Client: Which surface of the target does the binder cover?

Consultant: It covers a patch of loops, bordered by helix and strand, on a glutaredoxin family protein from Alicyclobacillus. The binder is an antibody Fv. All structures and binding effects here are inferred by computation, and none is observed.

Client: The target sequence is: MSSNPRVVVYSSPTCSDCNAGKKFLTEHNIDYVDHDVSQQSEADALKKLTGKSIVPTFVINDKILYGFAASREEIEGLLLKSRS

The starting antibody is: VH: DVQLQESGPSLVKPSQTLSLTCSVTGDSVTSDIWSWIRKFPGNRLEYMGFVAEDDYKYYNPSLKSRISITRDTSKNQYYLDLNSVTTEDTATYYCANEPDGYWGQGTLVTVSA VL: DIVLTQSPATLSVTPGNSVSLSCRASQSVLDGLHWYQQKSHESPRLLIKYASELESGIPSRFSGSGSGTDFTLSINSVETEDFGMYFCQQDFHAPETFGGGTKLEIK

Structure prediction before any mutation:
């Protein structure tokens, strides 16, 4: 059963918005892959993927969302409404 | 050759909505990242937000309850709406294409009773 | 929010001399630091992206260096057209932020 969305987070340990987003995912029991872009190779990979190396960046079912606070409503819609 | 041009009112009363248009030529607003930035008196710049491919948006959390950025691909334009303005929103507003660093000329918006 | 501190606030220089402008970030932004020039009554112009990448069409007398928290914009042999405001901007940590600017003026 692969009804759960694939969630990837690009983040930095010192980014408060990143930590808020990861806390949201954990509190709702949502599995995610975290890429720590404080490492340059990860930042370069994010830049190639999106054209920006801004954190946090969420990739949910191939949708790219920038910032947790800014994108919270859409993240909730993708992750909570799609869970029947 | 990307060109951006801001248009809209130069005077807005407190509590009203500030609405601006950015007209883009030389590129499509459906690709890249299209942003709004403002410069306050005293040269302080504030990044307001952007719209990106697939209509994804980012809003500065300091503005999140008041700001909306939208686009109209048929007109090749994108828009800023800032609700419930106060005199502290007086600034020069710029639209910009971030990957290549093109900015519009800026438009001064004064919020005054 | 990441605070970018630019120094000096004003830099007076005789054309032909070289200058360096400083931008310091309150925490690491890796290479996500960019430099803009804005002359009076003009729109900002991107000079340097990702700390050191010279933007197409910008004279080679401009260069950028640094990473992490300490960044420098250098102008070799300042020309009269270079006078104006210089801003650094970071786009690594949301929200994106700008420095307070350095005014480059004729001595």
């Amino acid at each position: 059963m692969s009804s759960n969305p694939r969630v990837v987070v690009y983040s930095s340990p010192t980014c408060s918005d990143c930590n808020a987003g990861k806390k949201f995912l954990t509190e709702h029991n949502i599995d995610y892959v975290d890429h720590d872009v404080s490492q340059q190779s990860e930042a370069d990979a994010l830049k190639k993927l999106t054209g920006k190396s801004i954190v946090p960046t969420f990739v949910i079912n191939d949708k790219i969302l920038y910032g947790f606070a800014a994108s919270r409503e859409e993240i909730e819609g993708l992750l909570l409404k799609s869970r029947s | 050759d990307v060109q951006l041009q801001e248009s809209g009112p130069s005077l807005v009363k407190p509590s009203q909505t500030l609405s601006l248009t950015c007209s883009v030529t030389g590129d499509s607003v459906t690709s890249d990242i299209w942003s709004w930035i403002r410069k306050f008196p005293g040269n302080r710049l504030e990044y307001m937000g952007f719209v990106a491919e697939d209509d994804y948006k980012y809003y500065n959390p300091s503005l999140k309850s008041r700001i909306s950025i939208t686009r109209d691909t048929s007109k090749n334009q994108y828009y800023l709406d800032l609700n419930s303005v106060t005199t502290e929103d007086t600034a020069t507003y710029y639209c910009a294409n971030e990957p290549d660093g093109y900015w519009g000329q800026g438009t001064l918006v004064t919020v005054s009773a | 929010d990441i605070v970018l501190t630019q120094s000096p606030a004003t830099l007076s220089v005789t054309p032909g001399n070289s200058v360096s402008l400083s931008c310091r970030a309150s925490q690491s932004v890796l290479d996500g630091l960019h430099w803009y020039q804005q002359k009076s009554h003009e729109s900002p112009r991107l000079l340097i992206k990702y700390a050191s990448e010279l933007e197409s069409g910008i004279p080679s007398r401009f260069s950028g260096s640094g990473s992490g928290t300490d960044f420098t914009l250098s102008i070799n042999s300042v020309e009269t057209e270079d006078f104006g405001m210089y801003f650094c901007q970071q786009d690594f940590h949301a929200p994106e932020t700008f420095g307070g600017g350095t005014k480059l003026e004729i001595k």

How do the two meet?

Consultant: With each chain numbered sequentially, light-chain CDR3 lies along target Ile54 and Val55 and reaches Ser12, Cys15 and Val37. Heavy-chain CDR2 covers target Lys63, Ile64, Tyr66 and Ala70. Target Lys52 forms salt bridges with heavy-chain Glu98 and light-chain Asp91 and Glu96.

Client: What does heavy-chain Tyr58Phe do in CDR2?

Consultant: It is predicted to be neutral. Either ring rests against target Tyr66 and Ala70, so the hydroxyl appears dispensable. The parent sequence, meaning the best design so far, stays unchanged.

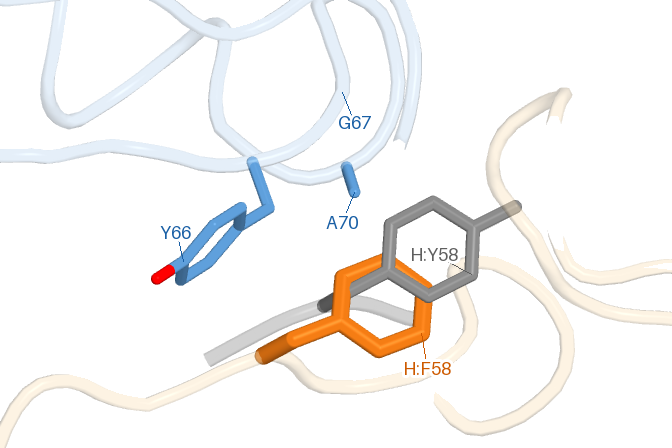
Heavy-chain Tyr58Phe near target Tyr66 and Ala70, with the old side chain gray, the new one orange and target residues blue. The close-ups each come from a single predicted structure, whose polar contacts are dashed; only those that persist from model to model count as bonds in the text.

Client: And light-chain Ala94Val, in CDR3?

Consultant: Predicted binding is about the same. Valine keeps alanine's contact with target Ile54 but loses the backbone hydrogen bond to Val55. Heavy-chain Tyr56 gains hydrogen bonds to target Ser71 and the Tyr66 backbone, which may compensate. The substitution is not kept.

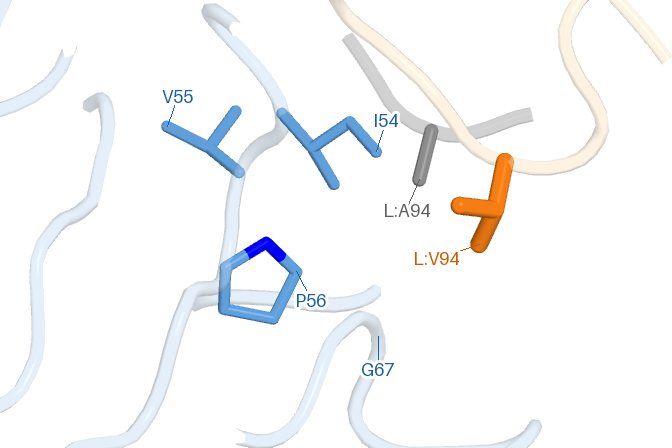
Light-chain Ala94Val beside target Ile54 and Val55.

Client: What about light-chain Asp31Asn, in CDR1?

Consultant: There is no clear predicted gain or loss, so aspartate stays. Its salt bridge to target Lys47 disappears in this design, and asparagine only grazes Gln40. Light-chain Tyr50 picks up a hydrogen bond to Lys47, perhaps standing in for the charge pair.

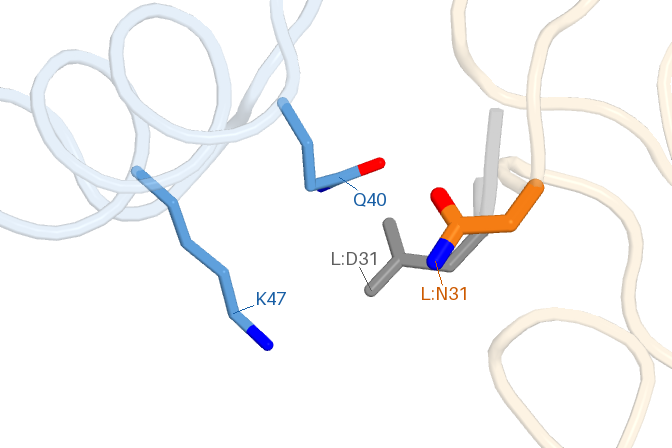
Light-chain Asp31Asn with target Gln40 and Lys47.

Client: How does heavy-chain Tyr56Phe fare in CDR2?

Consultant: The predicted effect is neutral, and the parent sequence stands. Tyrosine lies against target Lys63 and Ile64, while phenylalanine keeps only Ile64. Neither the hydroxyl nor the lysine contact seems to add much.

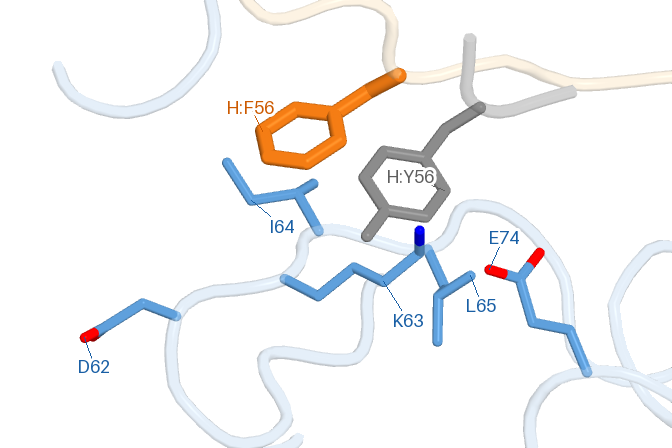
Heavy-chain Tyr56Phe near target Lys63 and Ile64.

Client: Suppose light-chain CDR3 takes Glu96Met.

Consultant: Predicted binding is essentially unchanged, and glutamate is retained. Methionine gives up the salt bridge to target Lys52 but still touches Ile54, which gains heavy-chain Phe50 as a partner and loses light-chain Ala94. The lysine's other acidic partners may make this bridge expendable.

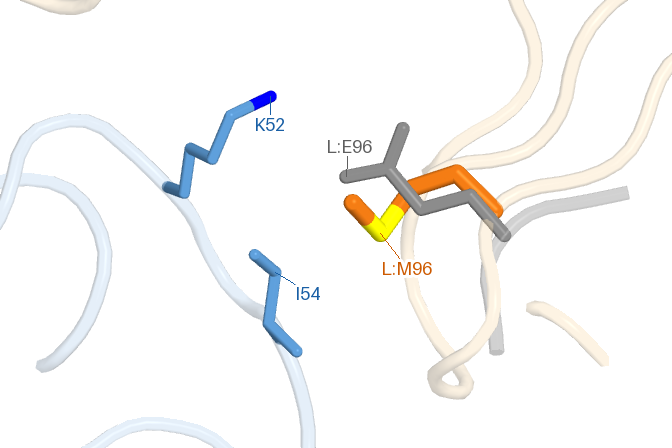
Light-chain Glu96Met with target Lys52 and Ile54.

Client: What happens with light-chain Phe92Gly, in the same loop?

Consultant: Predicted binding is weaker, so it is dropped. Phenylalanine nestles against target Ser12, Val37 and Val55, and its backbone hydrogen-bonds to that of Val55. The glycine design yields no reliable model of the complex. Removing the side chain plausibly sacrifices hydrophobic contact and loosens the loop.

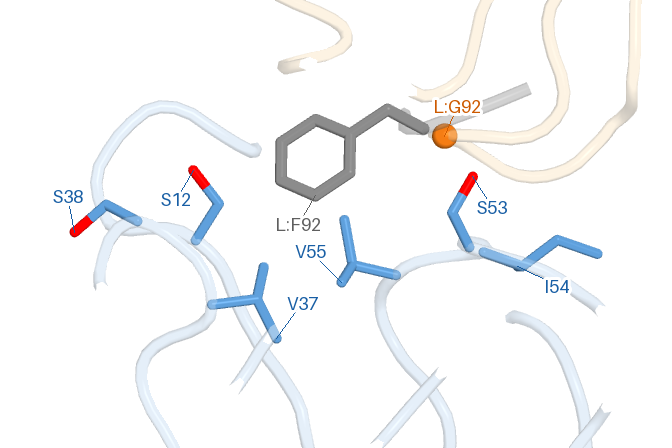
Light-chain Phe92Gly near target Ser12, Val37 and Val55.

Client: And heavy-chain Tyr58Trp?

Consultant: That is predicted to be deleterious, and tyrosine stays. The complex cannot be modelled with confidence, so the new contacts are unknown. Since tyrosine and phenylalanine both fit against target Tyr66 and Ala70, the double ring may be too bulky.

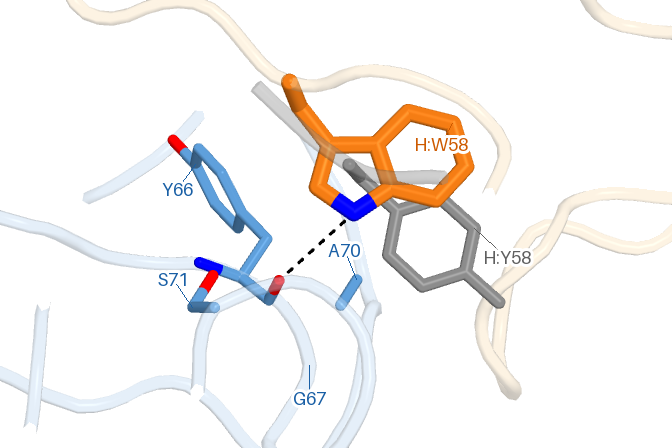
Heavy-chain Tyr58Trp near target Tyr66 and Ala70.

Client: What does heavy-chain Phe50Val do, at the start of CDR2?

Consultant: It brings a large predicted loss and is discarded. Phenylalanine contacts both target Lys52 and Tyr66, and with valine no dependable binding arrangement emerges. A short, branched side chain probably cannot span the two as the ring does.

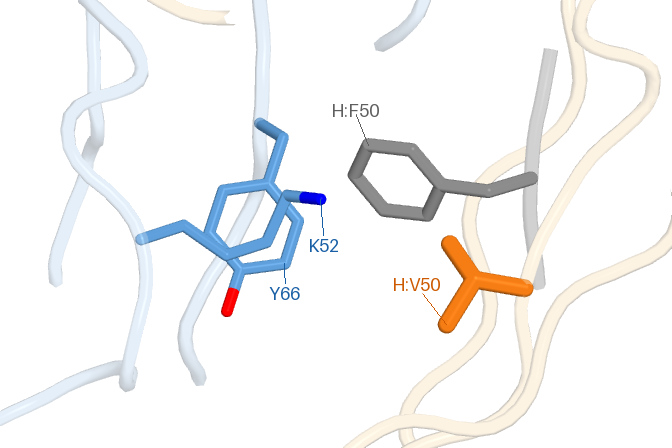
Heavy-chain Phe50Val with target Lys52 and Tyr66.

Client: How about heavy-chain Tyr59Lys, also in CDR2?

Consultant: It is predicted to be neutral and is not adopted. Both residues merely brush target Ala70, suggesting a peripheral position. Contacts from heavy-chain Pro61 to target Ala69 and from light-chain His93 to target Val55 disappear without evident cost.

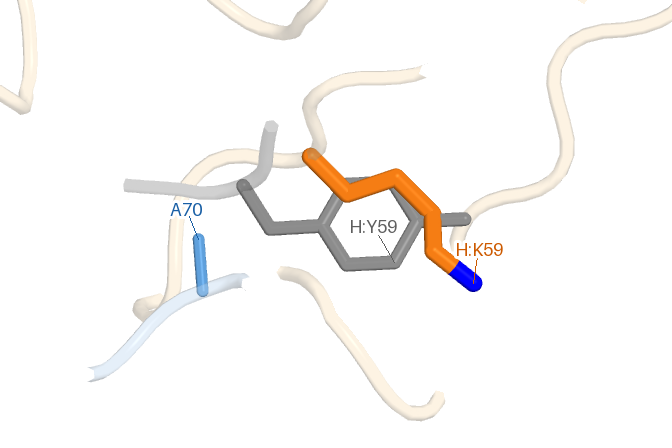
Heavy-chain Tyr59Lys near target Ala70.

Client: What comes of heavy-chain Tyr56Ser?

Consultant: Predicted binding is much stronger, and this becomes the parent sequence. The ring's packing against target Lys63 and Ile64 goes, and serine only skims Ile64 and Tyr66. Elsewhere, light-chain Asp31 gains a hydrogen bond to target Gln40, while heavy-chain Pro61 leaves target Ala69. These contacts hardly explain so large a change. Because phenylalanine behaves like tyrosine here, one inference is that a ring hinders the antibody from settling onto the target.

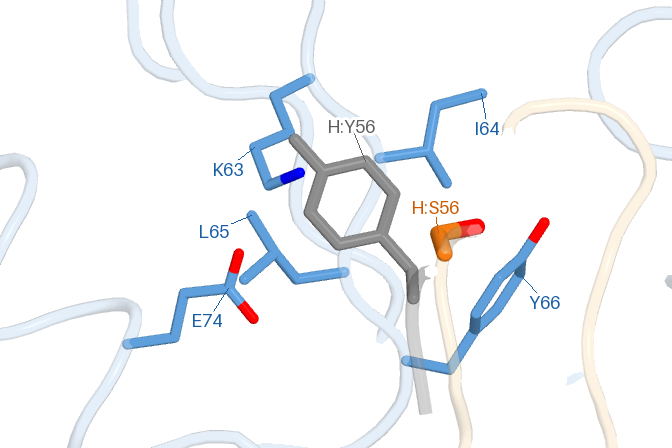
Heavy-chain Tyr56Ser near target Lys63, Ile64 and Tyr66.

Client: With that serine in place, what does light-chain His93Arg do in CDR3?

Consultant: The predicted effect is negative, so histidine remains. Both residues touch target Cys15, but light-chain CDR1 loses its contacts from Leu30 to target Ser38 and from Asp31 to target Gln40. The long, charged arginine may shift the light chain. New contacts with target Ser53 and Ile54 apparently do not make up for it.

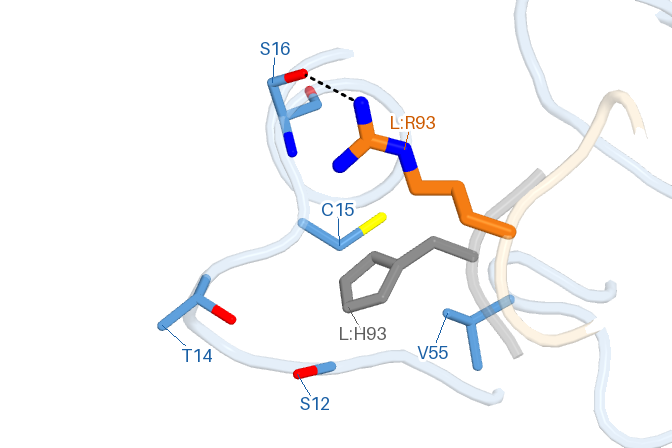
Light-chain His93Arg near target Thr14 and Cys15.

Client: And heavy-chain Ala52Leu, in CDR2?

Consultant: It is predicted to be strongly deleterious and is set aside. Alanine scarcely reaches target Tyr66, whereas leucine presses against it, and light-chain Asp31 loses its hydrogen bond to target Gln40. The contacts alone do not account for the size of the loss, but the extra bulk may wedge the partners out of alignment.

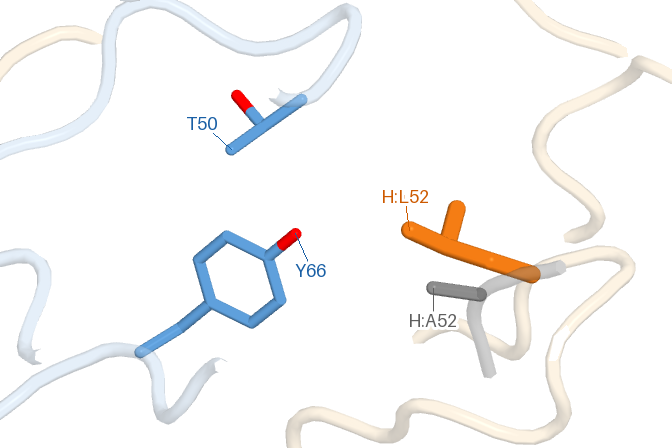
Heavy-chain Ala52Leu with target Thr50 and Tyr66.

Client: What about light-chain Phe92Trp?

Consultant: The result is a predicted loss, leaving the parent sequence as it is. Tryptophan keeps target Val37 and reaches Ala43, but gives up Ser12 and Val55, including the backbone hydrogen bond. The larger ring seems to displace this part of the loop.

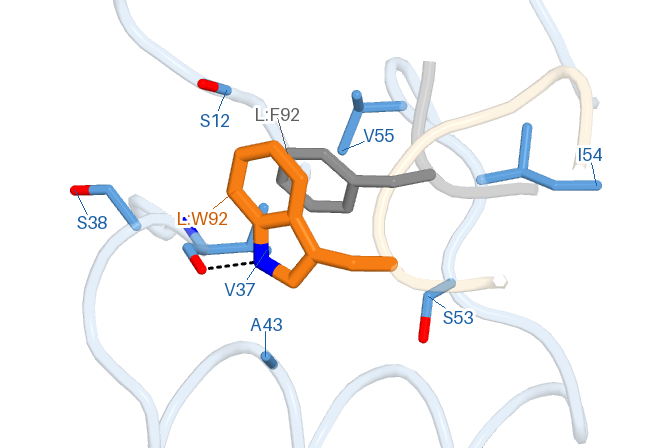
Light-chain Phe92Trp near target Val37, Ala43 and Val55.

Client: And light-chain Phe92Leu?

Consultant: The predicted effect is positive, and leucine joins the parent sequence. It gives up target Ser12 and Val37 but preserves both the packing and the backbone hydrogen bond with Val55. Heavy-chain Pro61 now meets target Ala69 and Ala70, and the backbone of light-chain Ser28 hydrogen-bonds to target Thr14. Light-chain Asp31 loses its bond to target Gln40 but also escapes the like charge of Asp44. Taken with glycine and tryptophan, this suggests that a medium-sized hydrophobic side chain fits best.

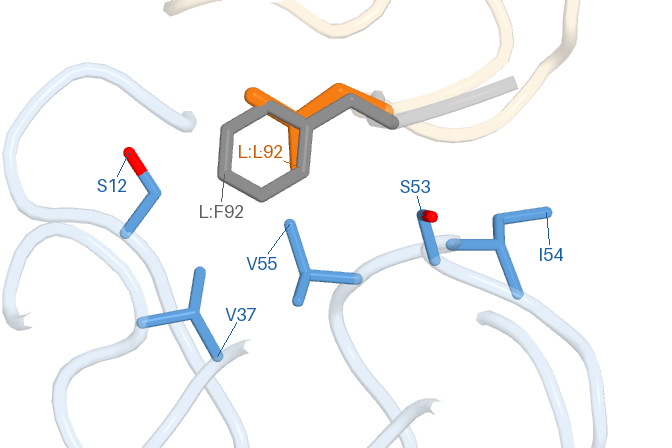
Light-chain Phe92Leu near target Ser12, Val37 and Val55.

Client: What does light-chain Asp91Val do next door?

Consultant: It gives a predicted gain and is carried forward. In the current parent sequence, the aspartate no longer bridges to target Lys52 and has only glancing contact with Ser53 and Ile54. Valine's backbone hydrogen-bonds to Ser53. Heavy-chain Tyr47 gains a hydrogen bond to Lys52, heavy-chain Phe50 reaches Ile54 and light-chain Tyr50 meets Ser53, though light-chain His93 loses a hydrogen bond to target Ser12. Removing a poorly paired charge, which is costly to shield from water, may let the interface close more snugly.

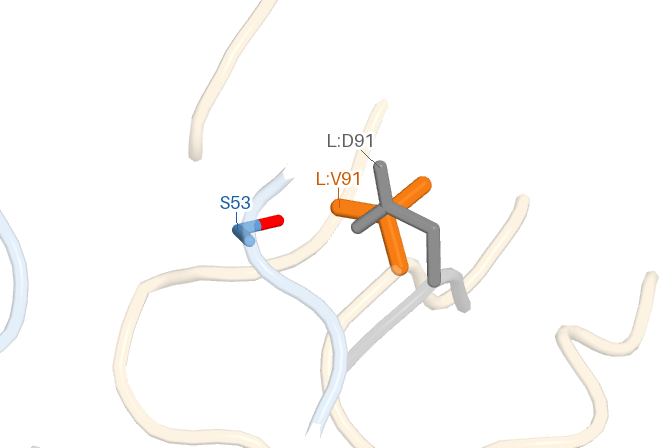
Light-chain Asp91Val beside target Ser53.

Client: Which design is best overall?

Consultant: The one combining heavy-chain Tyr56Ser with light-chain Phe92Leu and Asp91Val. Its predicted binding is much stronger than the starting antibody's, and its interface is modelled with confidence.

Its sequence is: VH: DVQLQESGPSLVKPSQTLSLTCSVTGDSVTSDIWSWIRKFPGNRLEYMGFVAEDDSKYYNPSLKSRISITRDTSKNQYYLDLNSVTTEDTATYYCANEPDGYWGQGTLVTVSA VL: DIVLTQSPATLSVTPGNSVSLSCRASQSVLDGLHWYQQKSHESPRLLIKYASELESGIPSRFSGSGSGTDFTLSINSVETEDFGMYFCQQVLHAPETFGGGTKLEIK

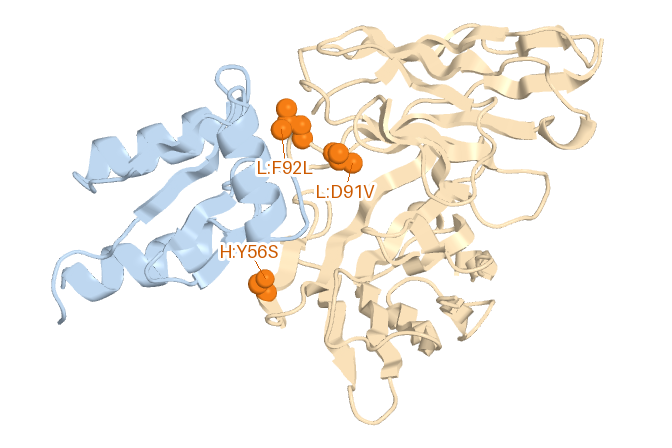
The whole final complex, with the target pale blue, the binder pale orange and side chains that differ from the start as orange spheres.

Client: So what does this target want from a binder?

Consultant: The predictions favor a close fit along target Lys52 to Val55. Light-chain Val91, Leu92 and Ala94 supply backbone hydrogen bonds there, with modest hydrophobic side chains preferred at 91 and 92. Target Lys52 pairs with heavy-chain Glu98 and light-chain Glu96, although the latter charge appears replaceable. Around target Tyr66, the predictions favor phenylalanine at heavy-chain 50, a single aromatic ring at 58, and small residues at 52 and 56. Histidine suits light-chain 93, against target Cys15.

They disfavor tryptophan at heavy-chain 58 or light-chain 92, leucine at heavy-chain 52, arginine at light-chain 93, and shrinking heavy-chain 50 to valine or light-chain 92 to glycine. At this surface, a side chain that touches more of the target is not necessarily predicted to bind better.